# Substitutions in a minibinder directed at a Planctomycetota response regulator

The binder covered a surface formed by the C-terminal helix and neighbouring strands and loops of a response regulator from a Planctomycetota bacterium. This surface combined acidic, aliphatic and aromatic side chains, and the 69-residue binder met it mainly through its second and third helices.

Target sequence: MSDSSTQTRSFTILLVEDSPVQQALTRRALEDSSLDADLHVVEDGVSALQYLNREGEFADEGASPRPDIILLDLNMPRMDGHEFLDRLKSNEKLAQIPVTVLTTSTADSDVTASYARGANAFVTKPAEYDKFVDLLNALGQFWAHFVKTPPATSN

Starting binder: MSEEALRKFTEEAEEIVRRAKAAGGGLEEWRRAMAEVLELLKRYTRENPVDMPMARRLQNIMVQILFSQ

Co-folded model of the target and the binder:
Amino acid sequence: MSDSSTQTRSFTILLVEDSPVQQALTRRALEDSSLDADLHVVEDGVSALQYLNREGEFADEGASPRPDIILLDLNMPRMDGHEFLDRLKSNEKLAQIPVTVLTTSTADSDVTASYARGANAFVTKPAEYDKFVDLLNALGQFWAHFVKTPPATSN
Amino acid sequence: MSEEALRKFTEEAEEIVRRAKAAGGGLEEWRRAMAEVLELLKRYTRENPVDMPMARRLQNIMVQILFSQ
């Protein structure tokens, strides 16, 4: 699939976000963008790891396609995003998935600096909806560009 | 992609944003700057093959230039 010309290449986004309102806003913003993406949503880092390892509810066929990018929202009260990122980084196959850390505030700059480790992007979520659409579009177009690179068997 | 190519991309992208600020810095100017930075990035990566570690670096640069104050 990845090394031949295919009719359609699915661009898959895994959103890690516990707020149903923010989940719906993100889905809406992706629909309003020019990006043709397949959005999958999990509520915390534990569920994200189950998704990535295809465990539990994510074990069924088609339930957990490998993401091209992960959007990690820091507004999760349960699992520390640090623990999720550390666990992701310790798995060689999963560590290659790009993570963009989203936050609604710069108030916790120490936490923010910690999430930036591992060569991941860190972005303050724009307060204006139109700018949030623009952010998702830019991130998606950036990574979709590399997903659509002519077939190369090495990355 | 060499470090020199990355530096030149960064300088050109920063200039695009500076011009958008000089033109008023509104939403329309910013969206034009974003489109120009993305086109610049596509041009550089076409001319300078990029592996995944470099792609992550380019994303970070793009995000800093476009979405940081």

All structures and effects on binding were computed, and none was measured. Each trial modified the template, the best design up to that point, which was replaced only where stated. Substitutions always refer to binder residues.

## T45A, R56E, Q59V and N60S

Binder T45 hydrogen-bonded to target H145, R56 to the target's Q96 backbone, and Q59 to target T100 and W143, while N60 lay against target A121. For this variant, the predicted strength of binding fell. These hydrogen bonds all disappeared, a plausible cause, although no single substitution could be blamed.

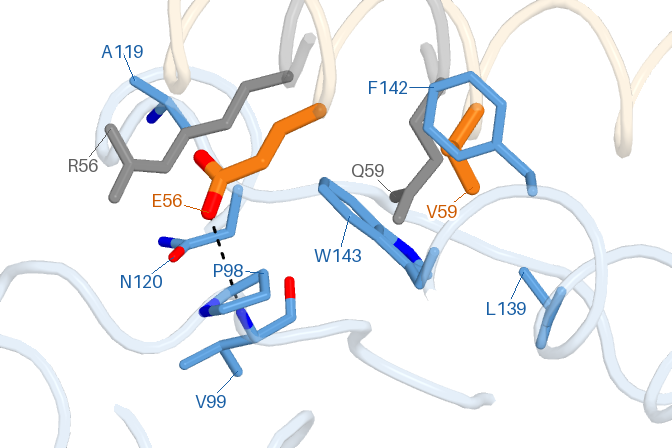
Q59V and R56E near target P98, N120, F142 and W143, with old side chains gray, new ones orange and target residues blue. Dashes in these pictures mark polar contacts in a single prediction; the text follows the consensus of the predictions, so the two can differ.

## R31M, L41V, L58I and Q59D

Binder R31 formed a salt bridge with target D134, L41 and L58 met target F142, and Q59 bonded to target T100 and W143. The variant showed a large loss in predicted affinity. No reliable pose emerged; removing the salt bridge and placing an acid among hydrophobic residues may both have contributed.

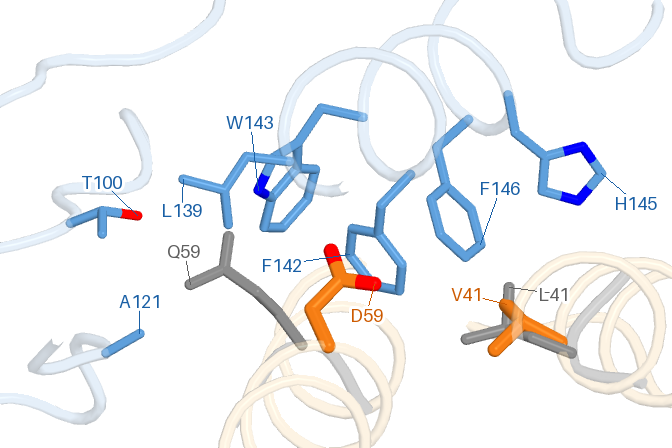
Q59D and L41V, laid onto the template's pose, near target T100, F142 and W143.

## L27F, R31G, L41H and L58Q

Binder L27 grazed target D134, R31 paired with that aspartate, and both L41 and L58 leaned on target F142. The binder bearing these substitutions was predicted to fall far below the template. Its placement was uncertain, perhaps because polar groups now faced the aromatic ring and glycine weakened the helix.

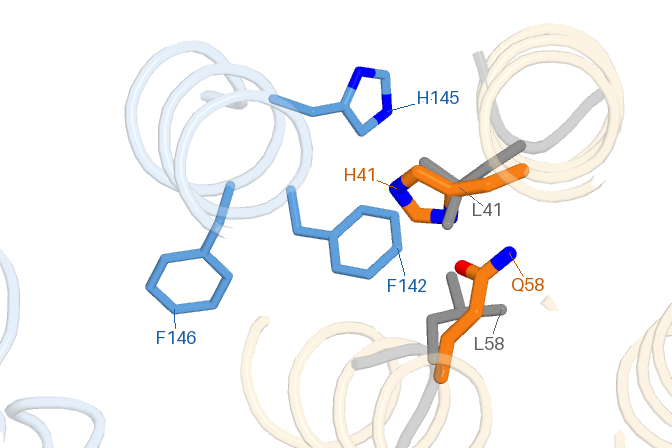
L41H and L58Q with target F142, H145 and F146.

## L38M

Binder L38 rested on target A138. The predicted effect of methionine on affinity was detrimental. The new side chain lay against target Q141 instead, suggesting that branched leucine fitted better over the small alanine.

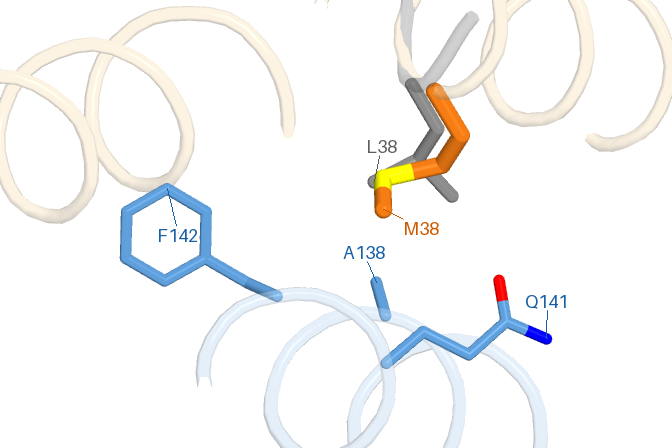
L38M with target A138, Q141 and F142.

## R31A

Binder R31 lay along target D134 and formed a salt bridge with it. For the R31A variant, modelled binding weakened. Alanine made no lasting contact with the target, which suggested that this acidic patch favoured a long, positively charged partner.

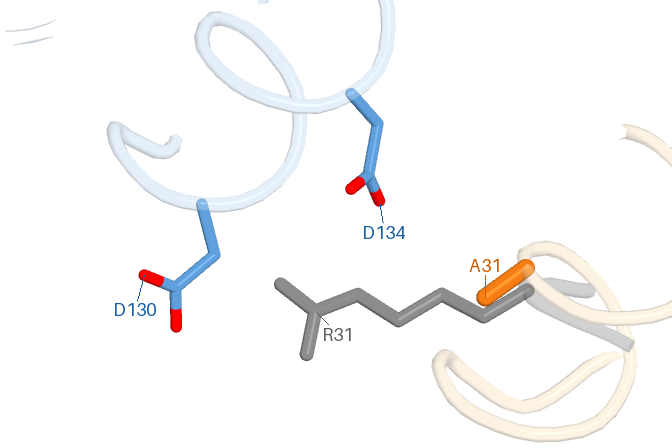
R31A with target D130 and D134.

## K42Q, L58W, Q59Y and V63W

Binder K42 touched target H145, L58 met target F142, Q59 bonded to target T100 and W143, and V63 covered target V123. Against the target, this variant suffered a large loss in computed affinity. It had no dependable pose, possibly because the added aromatic rings crowded the interface.

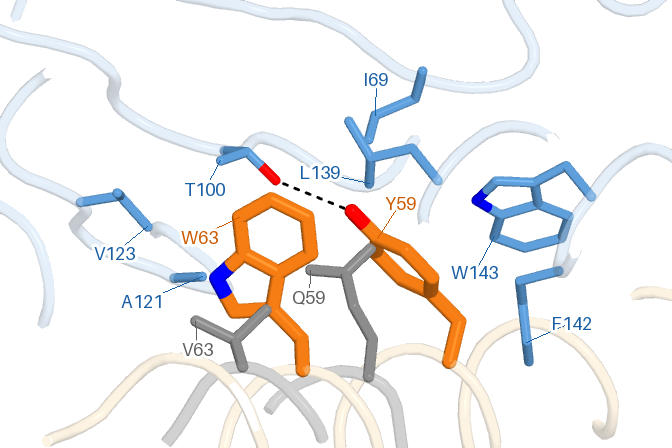
Q59Y and V63W with target T100, V123, F142 and W143.

## Q59Y

Besides bonding to target T100 and W143, binder Q59 contacted target A121, L139 and F142. The binder bearing Q59Y was predicted to perform like the template. Tyrosine kept the T100 bond and reached target N120, perhaps offsetting the lost W143 bond. Tyrosine alone therefore did not explain the preceding result.

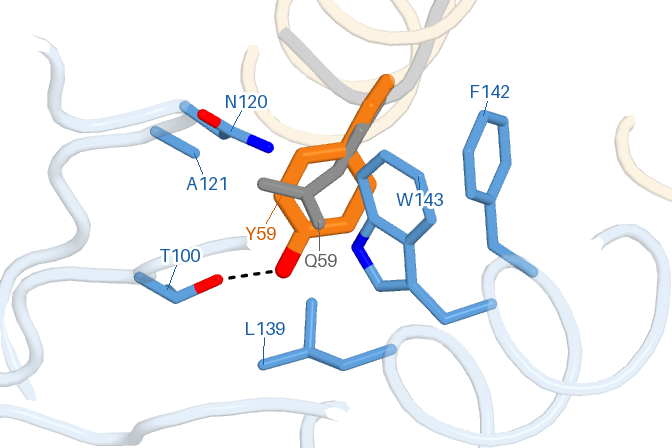
Q59Y with target T100, N120, F142 and W143.

## L58Q

Binder L58 sat against target F142. The expected effect of glutamine on affinity was severely detrimental. No trustworthy pose remained, suggesting that the ring needed a nonpolar partner here. This substitution could by itself have accounted for the third trial's result.

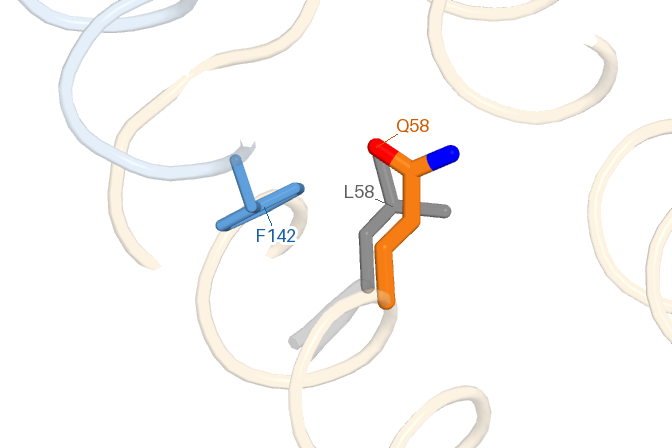
L58Q with target F142.

## L38R

Binder L38 covered target A138. For the L38R variant, the computed strength of binding declined. Arginine hydrogen-bonded to target Q141 but left A138, as methionine had, so the new bond apparently did not repay the lost hydrophobic fit.

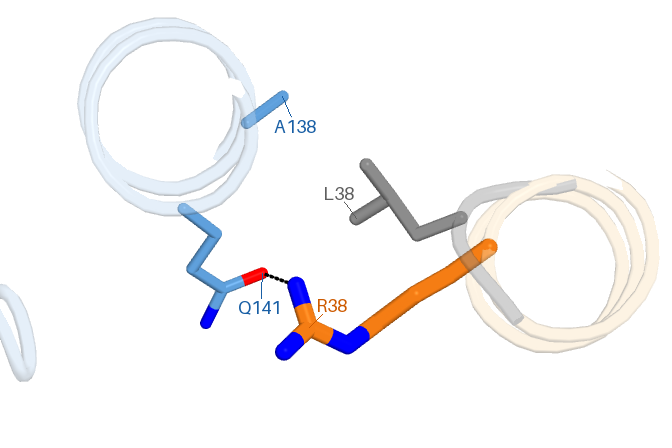
L38R with target A138 and Q141.

## L41R

Binder L41 lay against target F142 and F146. Variant L41R registered a large loss in predicted affinity. The complex could not be modelled with confidence, probably because a charge was poorly accommodated where leucine had shielded these rings.

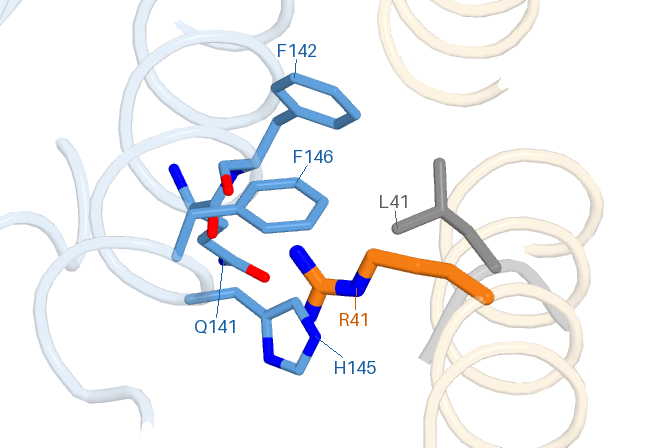
L41R, laid onto the template's pose, near target F142, H145 and F146.

## A55K

Binder A55 contacted target W143 and F146. The binder bearing A55K outperformed the template in the prediction and replaced it. Lysine had the same partners, so the contacts alone did not explain the gain. Its long chain may have covered the rings more fully, or its charge attracted them.

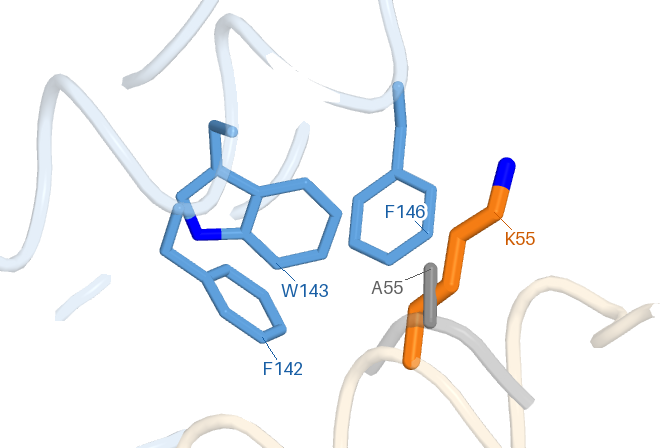
A55K with target F142, W143 and F146.

## L38M on the A55K template

Binder L38 now touched target A138 and Q141. The modelled effect of methionine on affinity was again detrimental. It reached target Q141 and F142 but lost A138, the feature common to every replacement tried here.

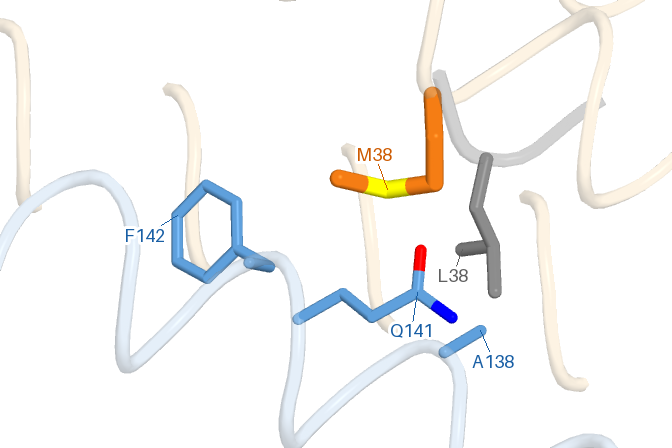
L38M with target A138, Q141 and F142.

## Q59L

Binder Q59 still hydrogen-bonded to target T100 and W143. For the Q59L variant, predicted binding weakened. The pose shifted: leucine met target F11, D68 and F142, while binder M52 and K55 left target W143. In this background, glutamine's bonds may have held the helix in register.

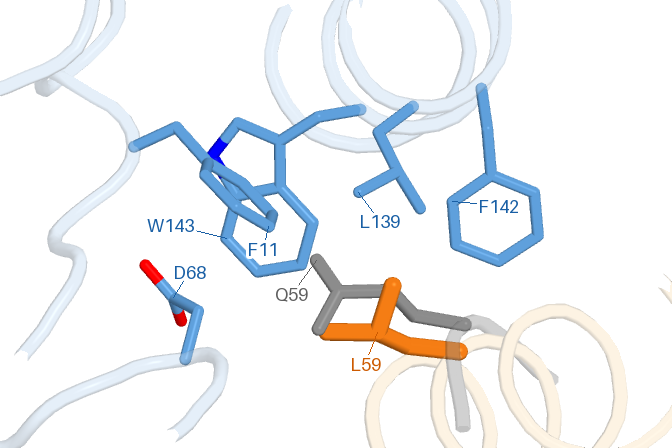
Q59L, with the old binder laid onto the new pose, near target F11, D68 and F142.

## W30R

Binder W30 made only marginal contact with target D134. Variant W30R gained in predicted affinity and became the template, retaining A55K. Arginine formed a salt bridge with D134 and lay against target K131, probably adding to the charge complementarity supplied by binder R31.

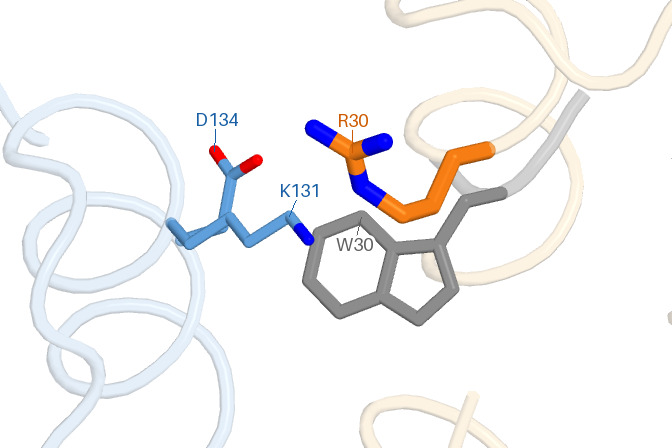
W30R with target K131 and D134.

## T10V, V50F, K55A and Q59V

Binder T10 had no persistent target contact, V50 touched target F146, K55 covered target W143 and F146, and Q59 bonded to target T100 and W143. The binder bearing these substitutions was predicted to underperform the template by a wide margin. Phenylalanine reached the target's tail at T149, P151 and A152, but alanine lost W143 and valine could not keep glutamine's bonds. Undoing A55K probably contributed.

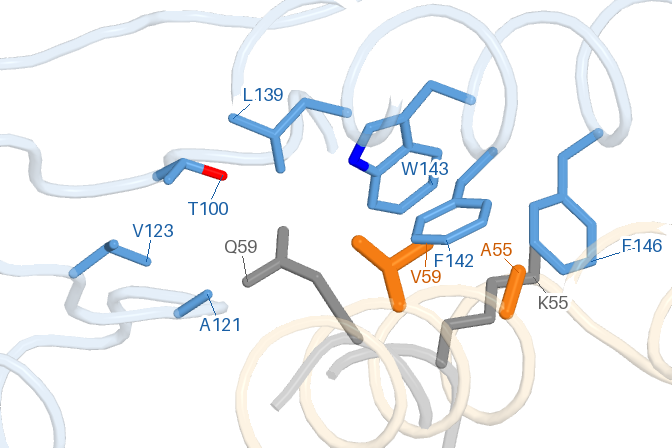
Q59V and K55A with target T100, W143 and F146.

## M34L

Binder M34 contacted target D134, N137 and A138. Essentially no effect on affinity was expected from leucine. It kept D134 and A138, which apparently sufficed, although the N137 contact and binder R30's salt bridge were lost.

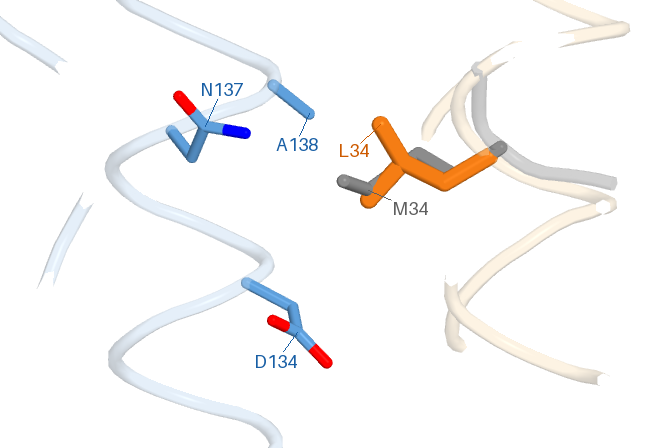
M34L with target D134, N137 and A138.

## M34L, K42R, R56N and Q59L

Binder M34 lay over target D134, N137 and A138, and K42 against target H145. R56 by now only brushed target A119 and A121, while Q59 bonded to target T100 and W143. For this variant, the predicted strength of binding grew, and all four substitutions entered the template.

L34 retained target D134 and A138, and R42 retained target H145. N56 hydrogen-bonded to target N120, L59 settled against target A121, F142 and W143, and binder N60 bonded to target Y115. Because Q59L had been unfavourable alone on an earlier template, these neighbouring bonds may have supplied the anchoring that leucine lacked, though no substitution could be credited separately.

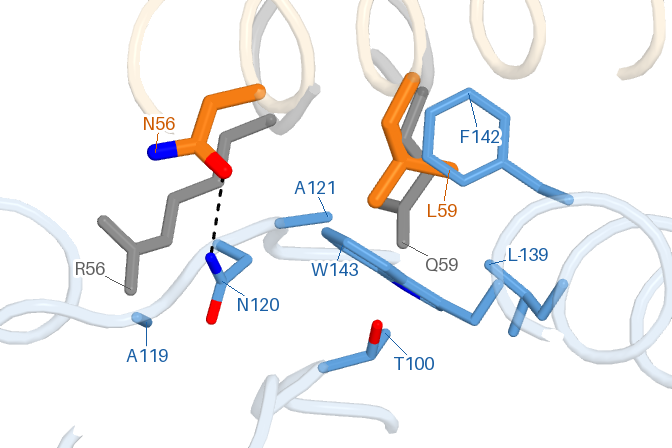
Q59L and R56N with target N120, A121, F142 and W143.

## R30K, R42K, M52F and M62F

Binder R30 formed salt bridges with target E128 and D134, R42 touched target H145, M52 met target W143, and M62 covered target A138 and F142. The variant showed a large loss in modelled affinity. K42 and F62 kept their partners, but K30 disengaged and F52 moved to target Q96. Losing the salt bridges and the W143 contact offered a likely joint explanation.

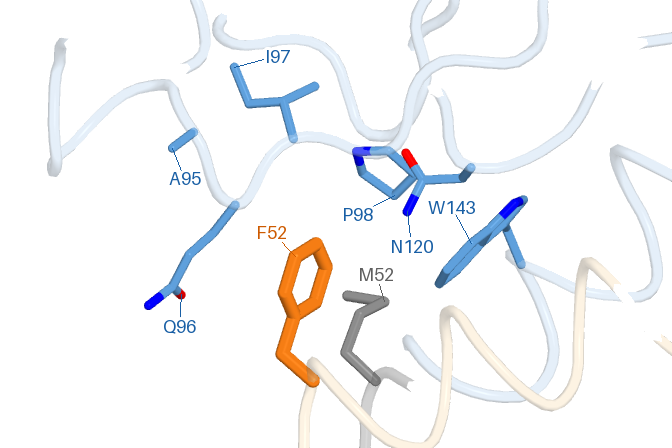
M52F with target Q96, P98 and W143.

## R31K, L41V, V50M and L59M

Binder R31 paired with target D130 and D134, L41 met target F142, V50 touched target F146, and L59 contacted target A121, F142 and W143. The binder bearing these substitutions was predicted to fall well short of the template. V41 and M59 stayed on the aromatic patch, but K31 and M50 lost steady contact, and binder K55 left W143. Lysine may have been a poor substitute for arginine, although its effect was not isolated.

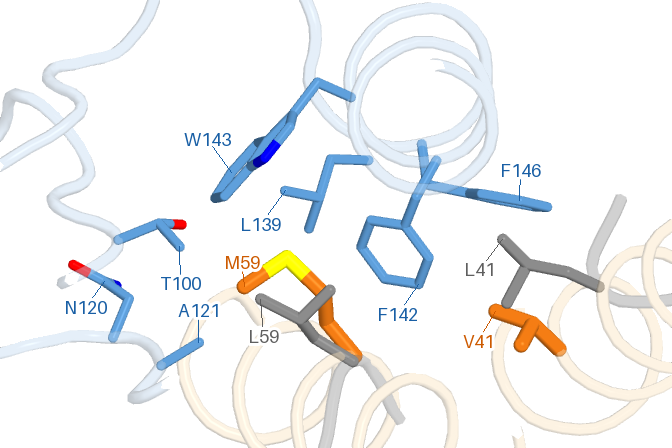
L59M and L41V with target L139, F142, W143 and F146.

## The resulting design and the target's preferences

The best design carried W30R, M34L, K42R, A55K, R56N and Q59L. It was predicted to bind far better than the starting binder, with a confidently modelled interface.

Final binder: MSEEALRKFTEEAEEIVRRAKAAGGGLEERRRALAEVLELLRRYTRENPVDMPMKNRLLNIMVQILFSQ

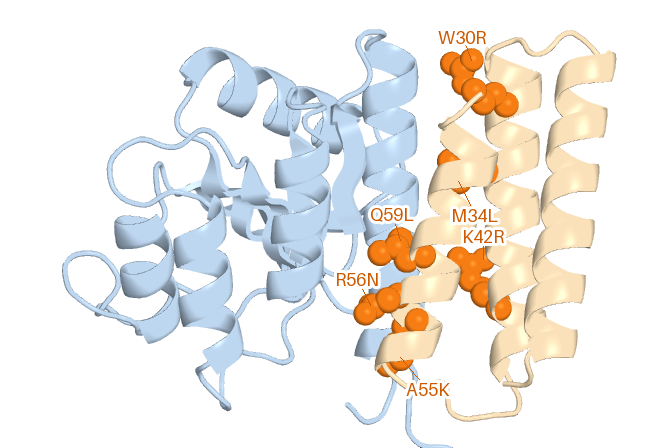
The final complex, with the target pale blue, the binder pale orange and side chains differing from the start as orange spheres.

The predictions favoured arginines at binder positions 30 and 31, facing target E128, D130 and D134. Against target F142 they favoured leucines at binder positions 41 and 58, and beside target W143 and F146, lysine over alanine at 55. Leucine was preferred at binder position 38, near target A138 and Q141, whereas 34 accepted leucine or methionine. Binder position 59 depended on context: glutamine or tyrosine could bond to target T100, while leucine was favoured only in a combination that included N56 bonding to target N120.

The predictions chiefly argued against charged or polar replacements for binder L41 and L58, methionine or arginine at 38, and removal of R31. Less certainly, since they were tested only in combinations, they disfavoured lysine in place of the salt-bridging arginines and several bulky aromatics together on the binder's third helix.